Side-chain recognition between a minibinder and the regulator YodB

The target is the helix-turn-helix transcriptional regulator YodB from Alphaproteobacteria, or possibly one domain of it: MKRKNCCPIAQALGVLGDKWSLIVLRDVIFGKKRHFNDLLASPEKISTNILSNRLKTLQQESLLCCSVDLENRRSKIYTPTEKAQDLVPVLVELYKWGEKYNDRADTAENPLQE

The starting design is a minibinder of 65 residues: LKEEFKKLSRDTRYRLRLALEIKKYIAKQRGDYEGARAIQEIIEILDEVDAEEEAAERARKAKLN

Structure prediction before any mutation:
């Protein structure tokens, strides 16, 4: 126990409270990405240093498994664990919330006076 | 539909695939298995387009050497 008042939400944010951790999980779970270079090609343009650190953290937290690609032994395969699959509803609700409150004011972002 | 997907960039097809995977999951949670199946068919078309692009790239590289 790290302290007398352990809120499970606060504990979960110790793992999930990072933008890139959730983006990597999204890409592995829904995007079906398994290799470092595929994950690096994220539309959000994650840096190599950040991706490497997040993969290490997710592996340490038992959210990803890392194994050697039998077809290419110089490459590693990252797969989601059962613990990570339990986060699918969280990712879905984040998607719904982002979709619902994404007030895409396309006209406001598009300078109409041009 | 497949020809329209070929006009999209790889990043755009990926964003579409992500959205479809999430909507398929939502459909299954509601018991809408026919909707989930229809979505899966669209995902398979996207995967075919990506696979064909990869195969064409490999064939071009093999022809160079």

The site on the target combines helical residues, including Arg26, Asp27, Phe30, Gly31, Val88, Val92, Tyr95 and Lys96, with loop residues such as Lys33 and Pro43. The binder presents its second helix to this surface, with Tyr14 near target Asp27, Leu18, Glu21 and Ile22 around target Phe30, and Tyr25 and Ile26 against target Val92.

All structures and outcomes here are computed, not measured, and real binding may differ. Each trial alters the best binder so far, called the reference, and is compared with it. The starting design is the first reference.

The first trial puts phenylalanine in place of Leu18, and predicted binding is much weaker. Both side chains lie against target Arg26 and Phe30, so the larger ring finds no new partner. The space probably suits a compact aliphatic group better than a broad, rigid one.

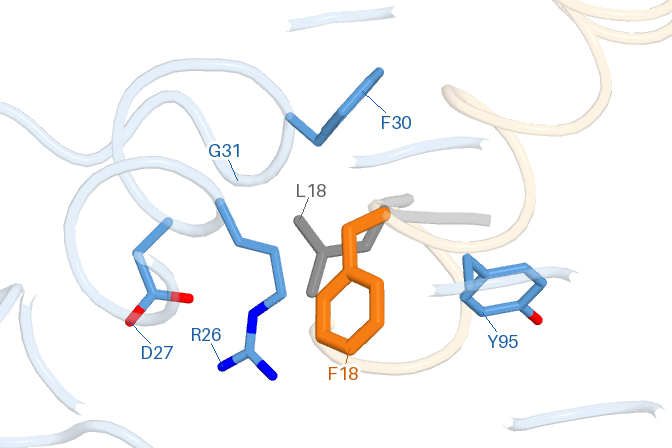
Phenylalanine in place of Leu18 near target Arg26 and Phe30, with the old side chain gray, the new one orange and target residues blue. Each close-up shows one of several predicted models, with close polar atoms joined by dashes; the text goes by what most predictions agree on, which may be fewer bonds.

Leucine in place of Ile22 is computed to be unfavorable. Isoleucine rests on target Phe30 and Tyr95, and leucine keeps these while also reaching Val92. The contacts alone do not explain the loss. Since the residues are isomers, the position of the branch may matter more than the extra reach.

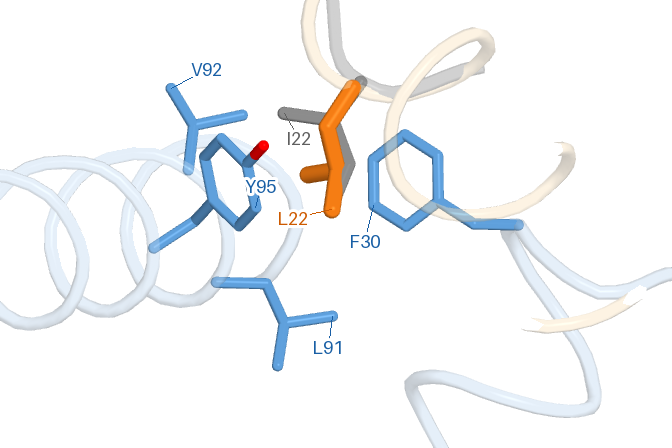
Leucine in place of Ile22, with target Phe30, Leu91, Val92 and Tyr95.

With isoleucine in place of Ala19, predicted binding is essentially unchanged. Alanine only grazes target Tyr95, whereas isoleucine settles against it. There seems to be room for a larger group but little reward for it, and the reference keeps alanine.

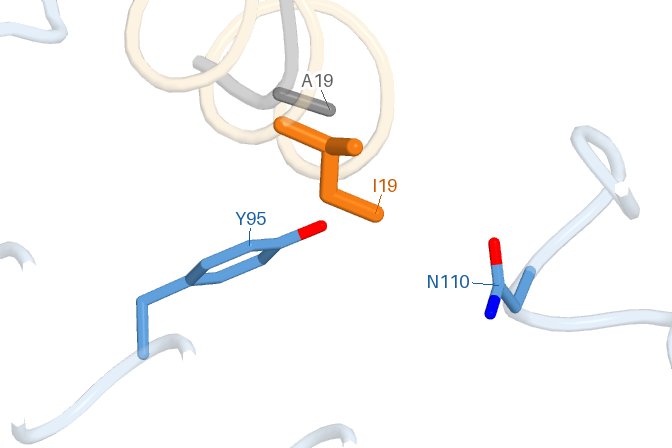
Isoleucine in place of Ala19, with target Tyr95 and Asn110.

Aspartate in place of Glu21 is predicted to impair binding. Both acids contact target Phe30, and the charge is the same. Aspartate is shorter by a methylene group and less suited to a helix, either of which could account for the difference.

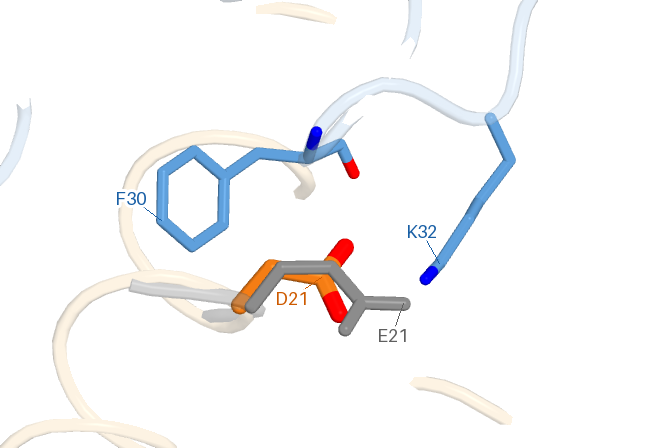
Aspartate in place of Glu21, with target Phe30 and Lys32.

Leucine in place of the same Glu21 also makes predicted binding weaker. The contact with target Phe30 persists, so a more hydrophobic neighbor for that ring is no advantage in itself. Taken together, the two changes suggest that glutamate's combination of length and polarity suits this position, although no salt bridge is seen.

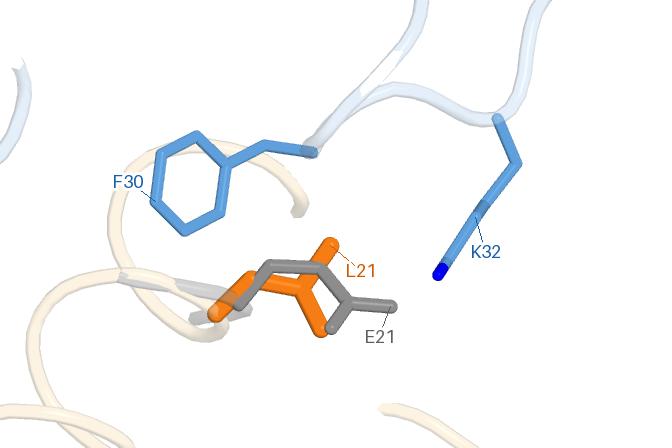
Leucine in place of Glu21, with target Phe30 and Lys32.

The next trial combines methionine in place of Ala19, methionine in place of Ile22 and arginine in place of Tyr25. The set is computed to be strongly unfavorable. Met19 merely brushes target Tyr95, Met22 adds target Leu91 and Val92 to the isoleucine's partners, and Arg25 adds target Phe30 while keeping Val88 and Val92. Binder Gln29 also gains a hydrogen bond to target Lys96. Flexible chains and a charge on a nonpolar patch may outweigh the broader contact, but their effects cannot be separated.

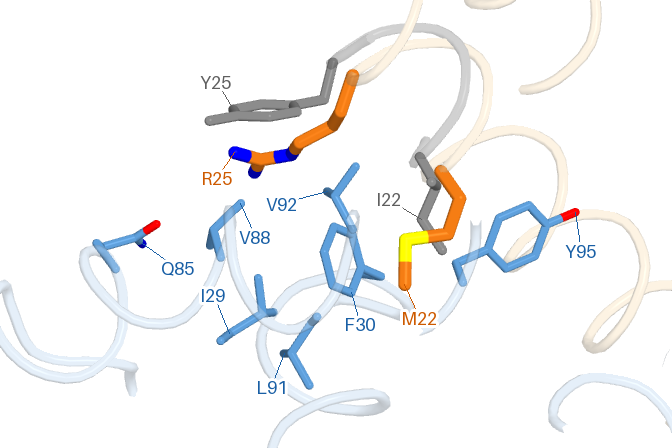
Methionine in place of Ile22 and arginine in place of Tyr25, with target Phe30, Val88, Leu91, Val92 and Tyr95.

Asparagine in place of Asp11 leaves predicted binding about where it was. Either residue makes only glancing contact with target Ala41, so the negative charge appears to matter little at this edge of the site. Aspartate stays in the reference.

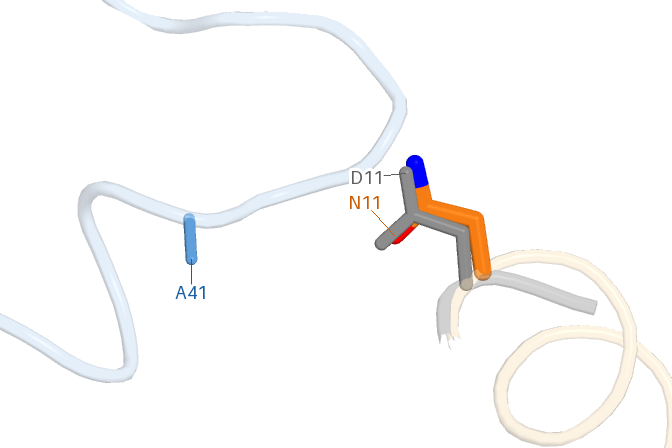
Asparagine in place of Asp11, with target Ala41.

Aspartate in place of Tyr14, methionine in place of Leu18 and phenylalanine in place of Ile22 are together predicted to impair binding severely. Tyrosine hydrogen-bonds to target Asp27 and lies against Asp27, Gly31, Lys33 and Pro43, whereas aspartate holds no lasting contact. Met18 extends to target Gly31, Phe22 extends to target Arg26, Leu91 and Val92, and binder Gln29 bonds to target Lys96. These gains evidently do not compensate, though the loss cannot be assigned to one change.

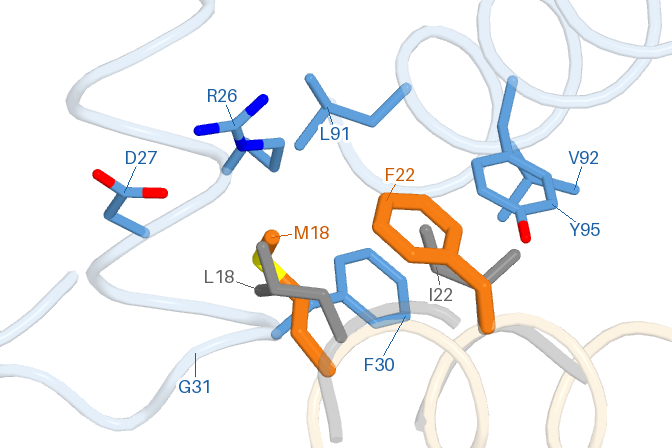
Phenylalanine in place of Ile22 and methionine in place of Leu18, with target Arg26, Phe30, Gly31, Val92 and Tyr95.

When leucine alone goes in place of Tyr14, predicted binding is far weaker. Of the tyrosine's partners on the target, only Pro43 remains, and the hydrogen bond to Asp27 is gone. Hydrophobicity seems insufficient here: the position appears to need a ring that spans the surface and a polar tip that meets the carboxylate.

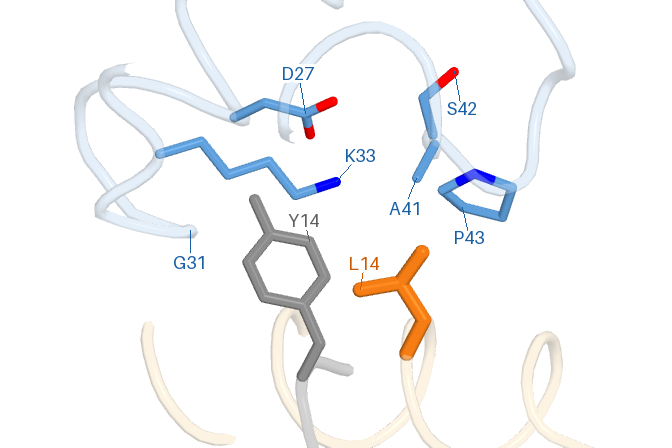
Leucine in place of Tyr14, with target Asp27, Gly31, Lys33 and Pro43.

Another trial puts tyrosine in place of Arg17, leucine in place of Tyr25 and aspartate in place of Ile26. This is computed to be highly unfavorable, and the binder can no longer be placed with confidence, so its new contacts are unknown. In the reference, Arg17 skims target Phe30, Gly31 and Lys32, Tyr25 covers target Val88 and Val92, and Ile26 meets target Val92 and Lys96. A carboxylate against Val92 would be costly to strip of water, but that is only one possible cause.

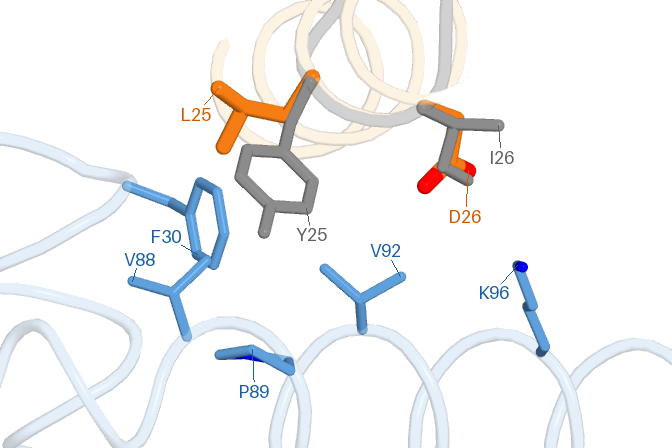
Leucine in place of Tyr25 and aspartate in place of Ile26, laid onto the earlier design's pose, with target Val88, Val92 and Lys96.

Threonine in place of Tyr25 is computed to be neutral. The ring's packing on target Val88 and Val92 gives way to light contact with those residues and Phe30, while binder Lys23 comes to rest on target Tyr95. The ring thus appears dispensable, perhaps because the new contact compensates. The reference retains tyrosine.

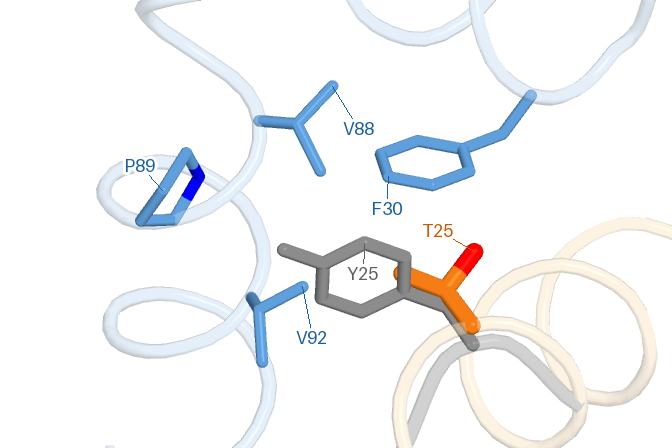
Threonine in place of Tyr25, with target Phe30, Val88, Pro89 and Val92.

Predicted binding is much weaker with glutamine in place of Leu18, and no reliable binding geometry emerges. Leucine offers a nonpolar surface to target Arg26 and Phe30, while an amide would need hydrogen-bonding partners if buried there. Alongside the phenylalanine result, this suggests a position sensitive to both polarity and shape.

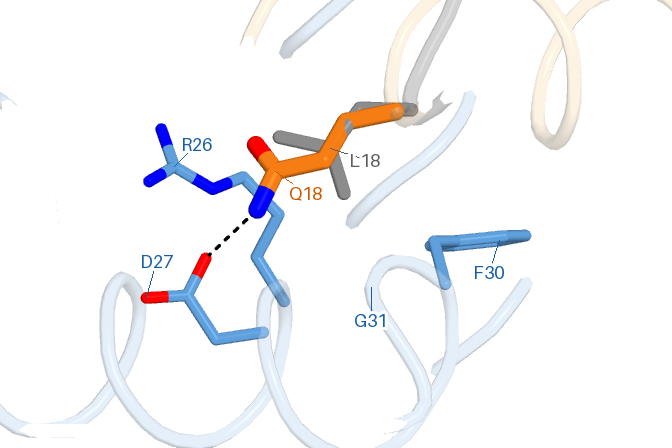
Glutamine in place of Leu18, with target Arg26, Asp27, Phe30 and Gly31.

Valine in place of Tyr14, isoleucine in place of Leu18 and serine in place of Ile22 are jointly predicted to impair binding greatly. Val14 reaches only target Lys33, and Ser22 keeps target Tyr95 but loses Phe30. Ile18 retains the leucine's partners and adds target Gly31. Elsewhere, binder Arg10 forms a salt bridge with target Asp38, and binder Arg17 bonds to the backbone of target Phe30 while approaching the like charge of Lys32. The thinner packing at positions 14 and 22 is a plausible cause, and the effect of Ile18 cannot be judged separately.

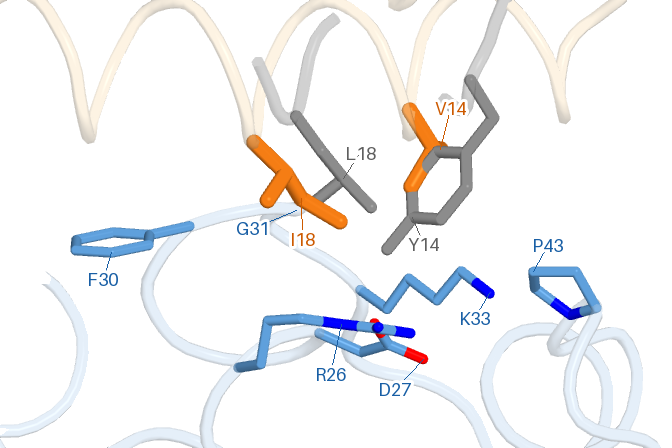
Isoleucine in place of Leu18 and valine in place of Tyr14, with target Arg26, Asp27, Phe30, Lys33 and Pro43.

Tryptophan in place of Tyr14 is computed to be unfavorable. The indole covers the same target residues, but its hydrogen bond goes to the backbone of Gly31 instead of to Asp27. Binder Gln29 again bonds to target Lys96. The loss is smaller than with leucine, which suggests that an aromatic ring supplies part of what is needed and the bond to Asp27 supplies more.

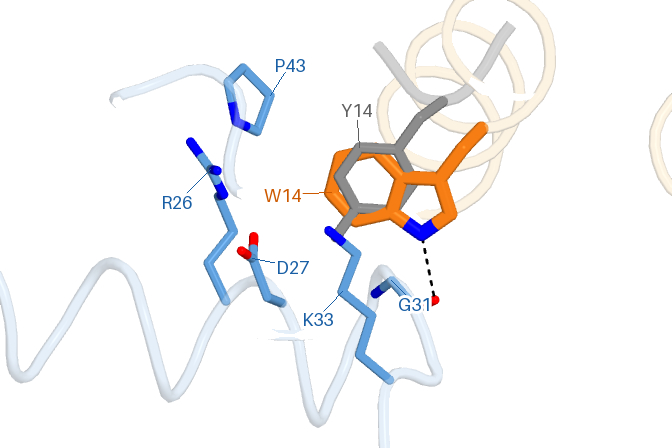
Tryptophan in place of Tyr14, with target Asp27, Gly31, Lys33 and Pro43.

With tryptophan in place of Arg17, predicted binding is weaker. Both residues make only marginal contact with target Phe30, Gly31 and Lys32, so the contacts offer no clear explanation. A bulky ring may simply be a poor choice where there is little surface to bury it against.

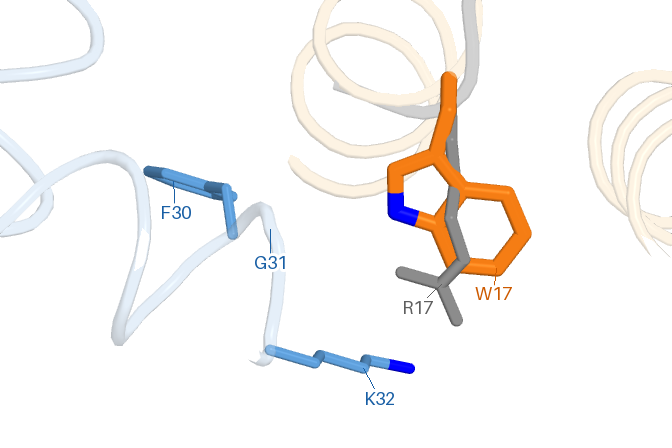
Tryptophan in place of Arg17, with target Phe30, Gly31 and Lys32.

Arginine in place of Leu16 is predicted to improve binding. Leucine has no persistent contact with the target, while the longer arginine just reaches Glu109 and Pro111 in its C-terminal tail. Attraction between the positive side chain and the acidic glutamate may help, although the contact is light. This design becomes the reference.

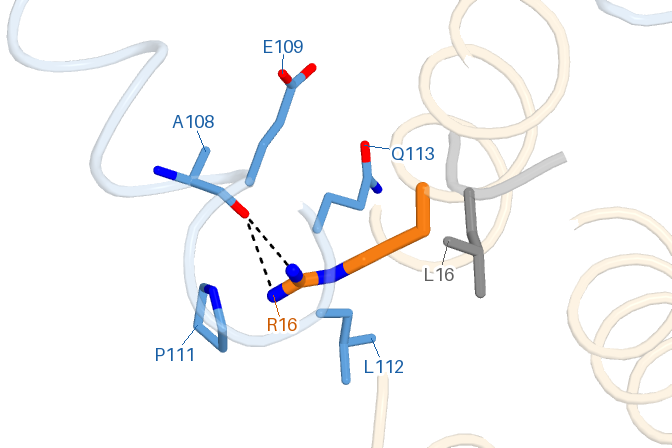
Arginine in place of Leu16, with target Glu109, Pro111, Leu112 and Gln113.

Leucine in place of Asp47, in the binder's third helix, is computed to be favorable. Neither residue has a stable contact with the target. However, binder Glu4 now lies against target Leu112, and Arg16 packs against target Gln113 and hydrogen-bonds to its backbone. The effect is presumably indirect, perhaps through a steadier helix that helps present these residues to the tail. Leu47 joins Arg16 in the reference.

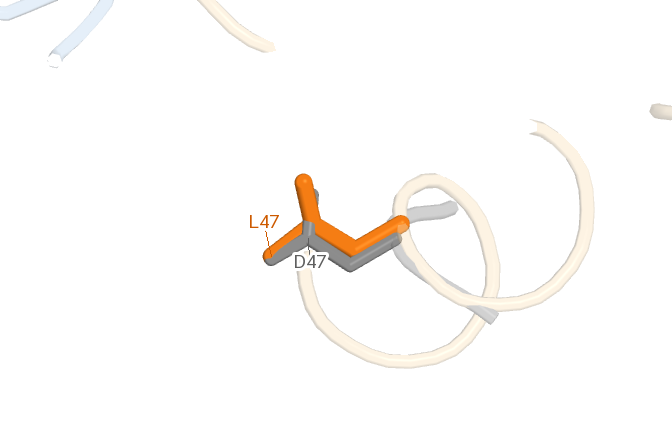
Leucine in place of Asp47, with no target residue close enough to be drawn.

With methionine in place of Phe5, asparagine in place of Arg15 and isoleucine in place of Leu18, predicted binding is stronger. Position 5, in the first helix, stays out of steady contact, Asn15 keeps target Pro43, and Ile18 keeps target Arg26 and Phe30. Binder Asp11 gains packing on target Pro43, and Ile22 on target Val92. Meanwhile Glu4 leaves target Leu112, and Arg16 loses hydrogen bonds to the backbone of target Asn110 and Pro111. The helix may sit more snugly on the main site, but no single change can be credited. All three are carried forward.

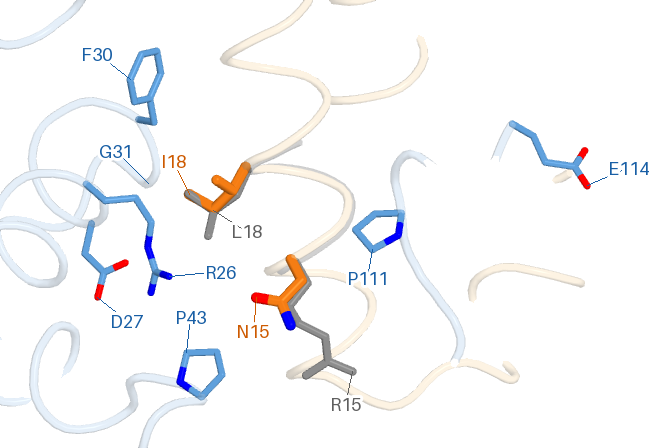
Isoleucine in place of Leu18 and asparagine in place of Arg15, with target Arg26, Phe30, Pro43 and Pro111.

Leucine in place of Tyr14, valine in place of Ile18 and valine in place of Ile26 are together computed to be very unfavorable. The binder shifts on the target. Leu14 meets target Lys33 and Asp38 with no bond to Asp27, Val18 trades target Phe30 for Gly31, and Val26 trades target Val92 for Tyr95. Binder Asn15 gains hydrogen bonds to target Lys33 and the Ala41 backbone, but Asp11 moves from target Pro43 to Ala41 and Ile22 loses target Val92. Leu14 alone was already costly in the starting design, so the valines' share is uncertain.

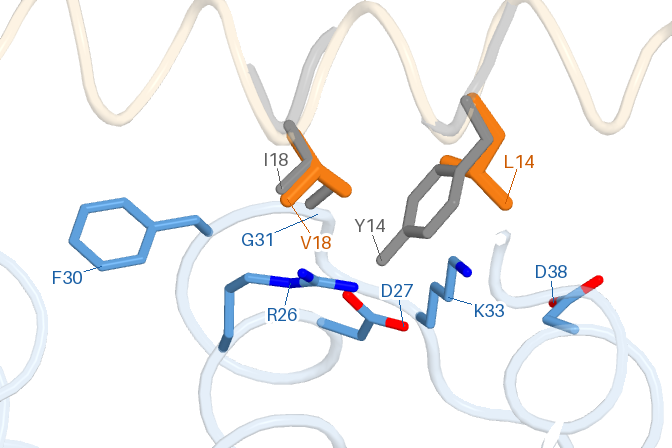
Leucine in place of Tyr14 and valine in place of Ile18, with the old binder laid onto the new pose, near target Arg26, Asp27, Phe30, Lys33 and Asp38.

The best design overall carries Met5, Asn15, Arg16, Ile18 and Leu47. Its interface is modelled with confidence, and its predicted binding is much stronger than that of the starting design: LKEEMKKLSRDTRYNRRIALEIKKYIAKQRGDYEGARAIQEIIEILLEVDAEEEAAERARKAKLN

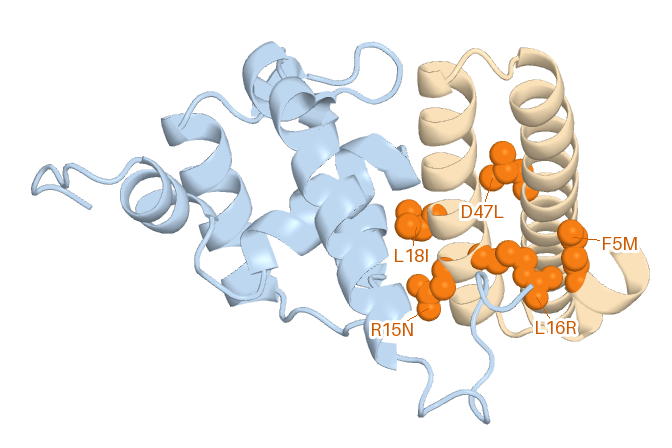
The final complex, with the target pale blue, the binder pale orange and the side chains that differ from the start as orange spheres.

For this target, the predictions favor a helix anchored by tyrosine at position 14, its ring spread over target Gly31, Lys33 and Pro43 and its hydroxyl available to Asp27. They favor a branched aliphatic residue, leucine or isoleucine, at position 18 against target Arg26 and Phe30, and isoleucine at position 22 among target Phe30, Val92 and Tyr95. Glutamate is preferred at position 21. Isoleucine at position 26 covers target Val92 and Lys96, though it is never varied alone.

At the margins, the predictions favor arginine at position 16 toward the target's tail, arginine at position 17, which bonds to the target Gly31 backbone in the final design, and leucine at position 47 away from the interface. Positions 11, 19 and 25 tolerate the single changes tried. They disfavor replacing Tyr14, putting an aromatic ring or an amide at position 18, putting tryptophan at position 17, and adding contacts at the expense of fit around target Phe30.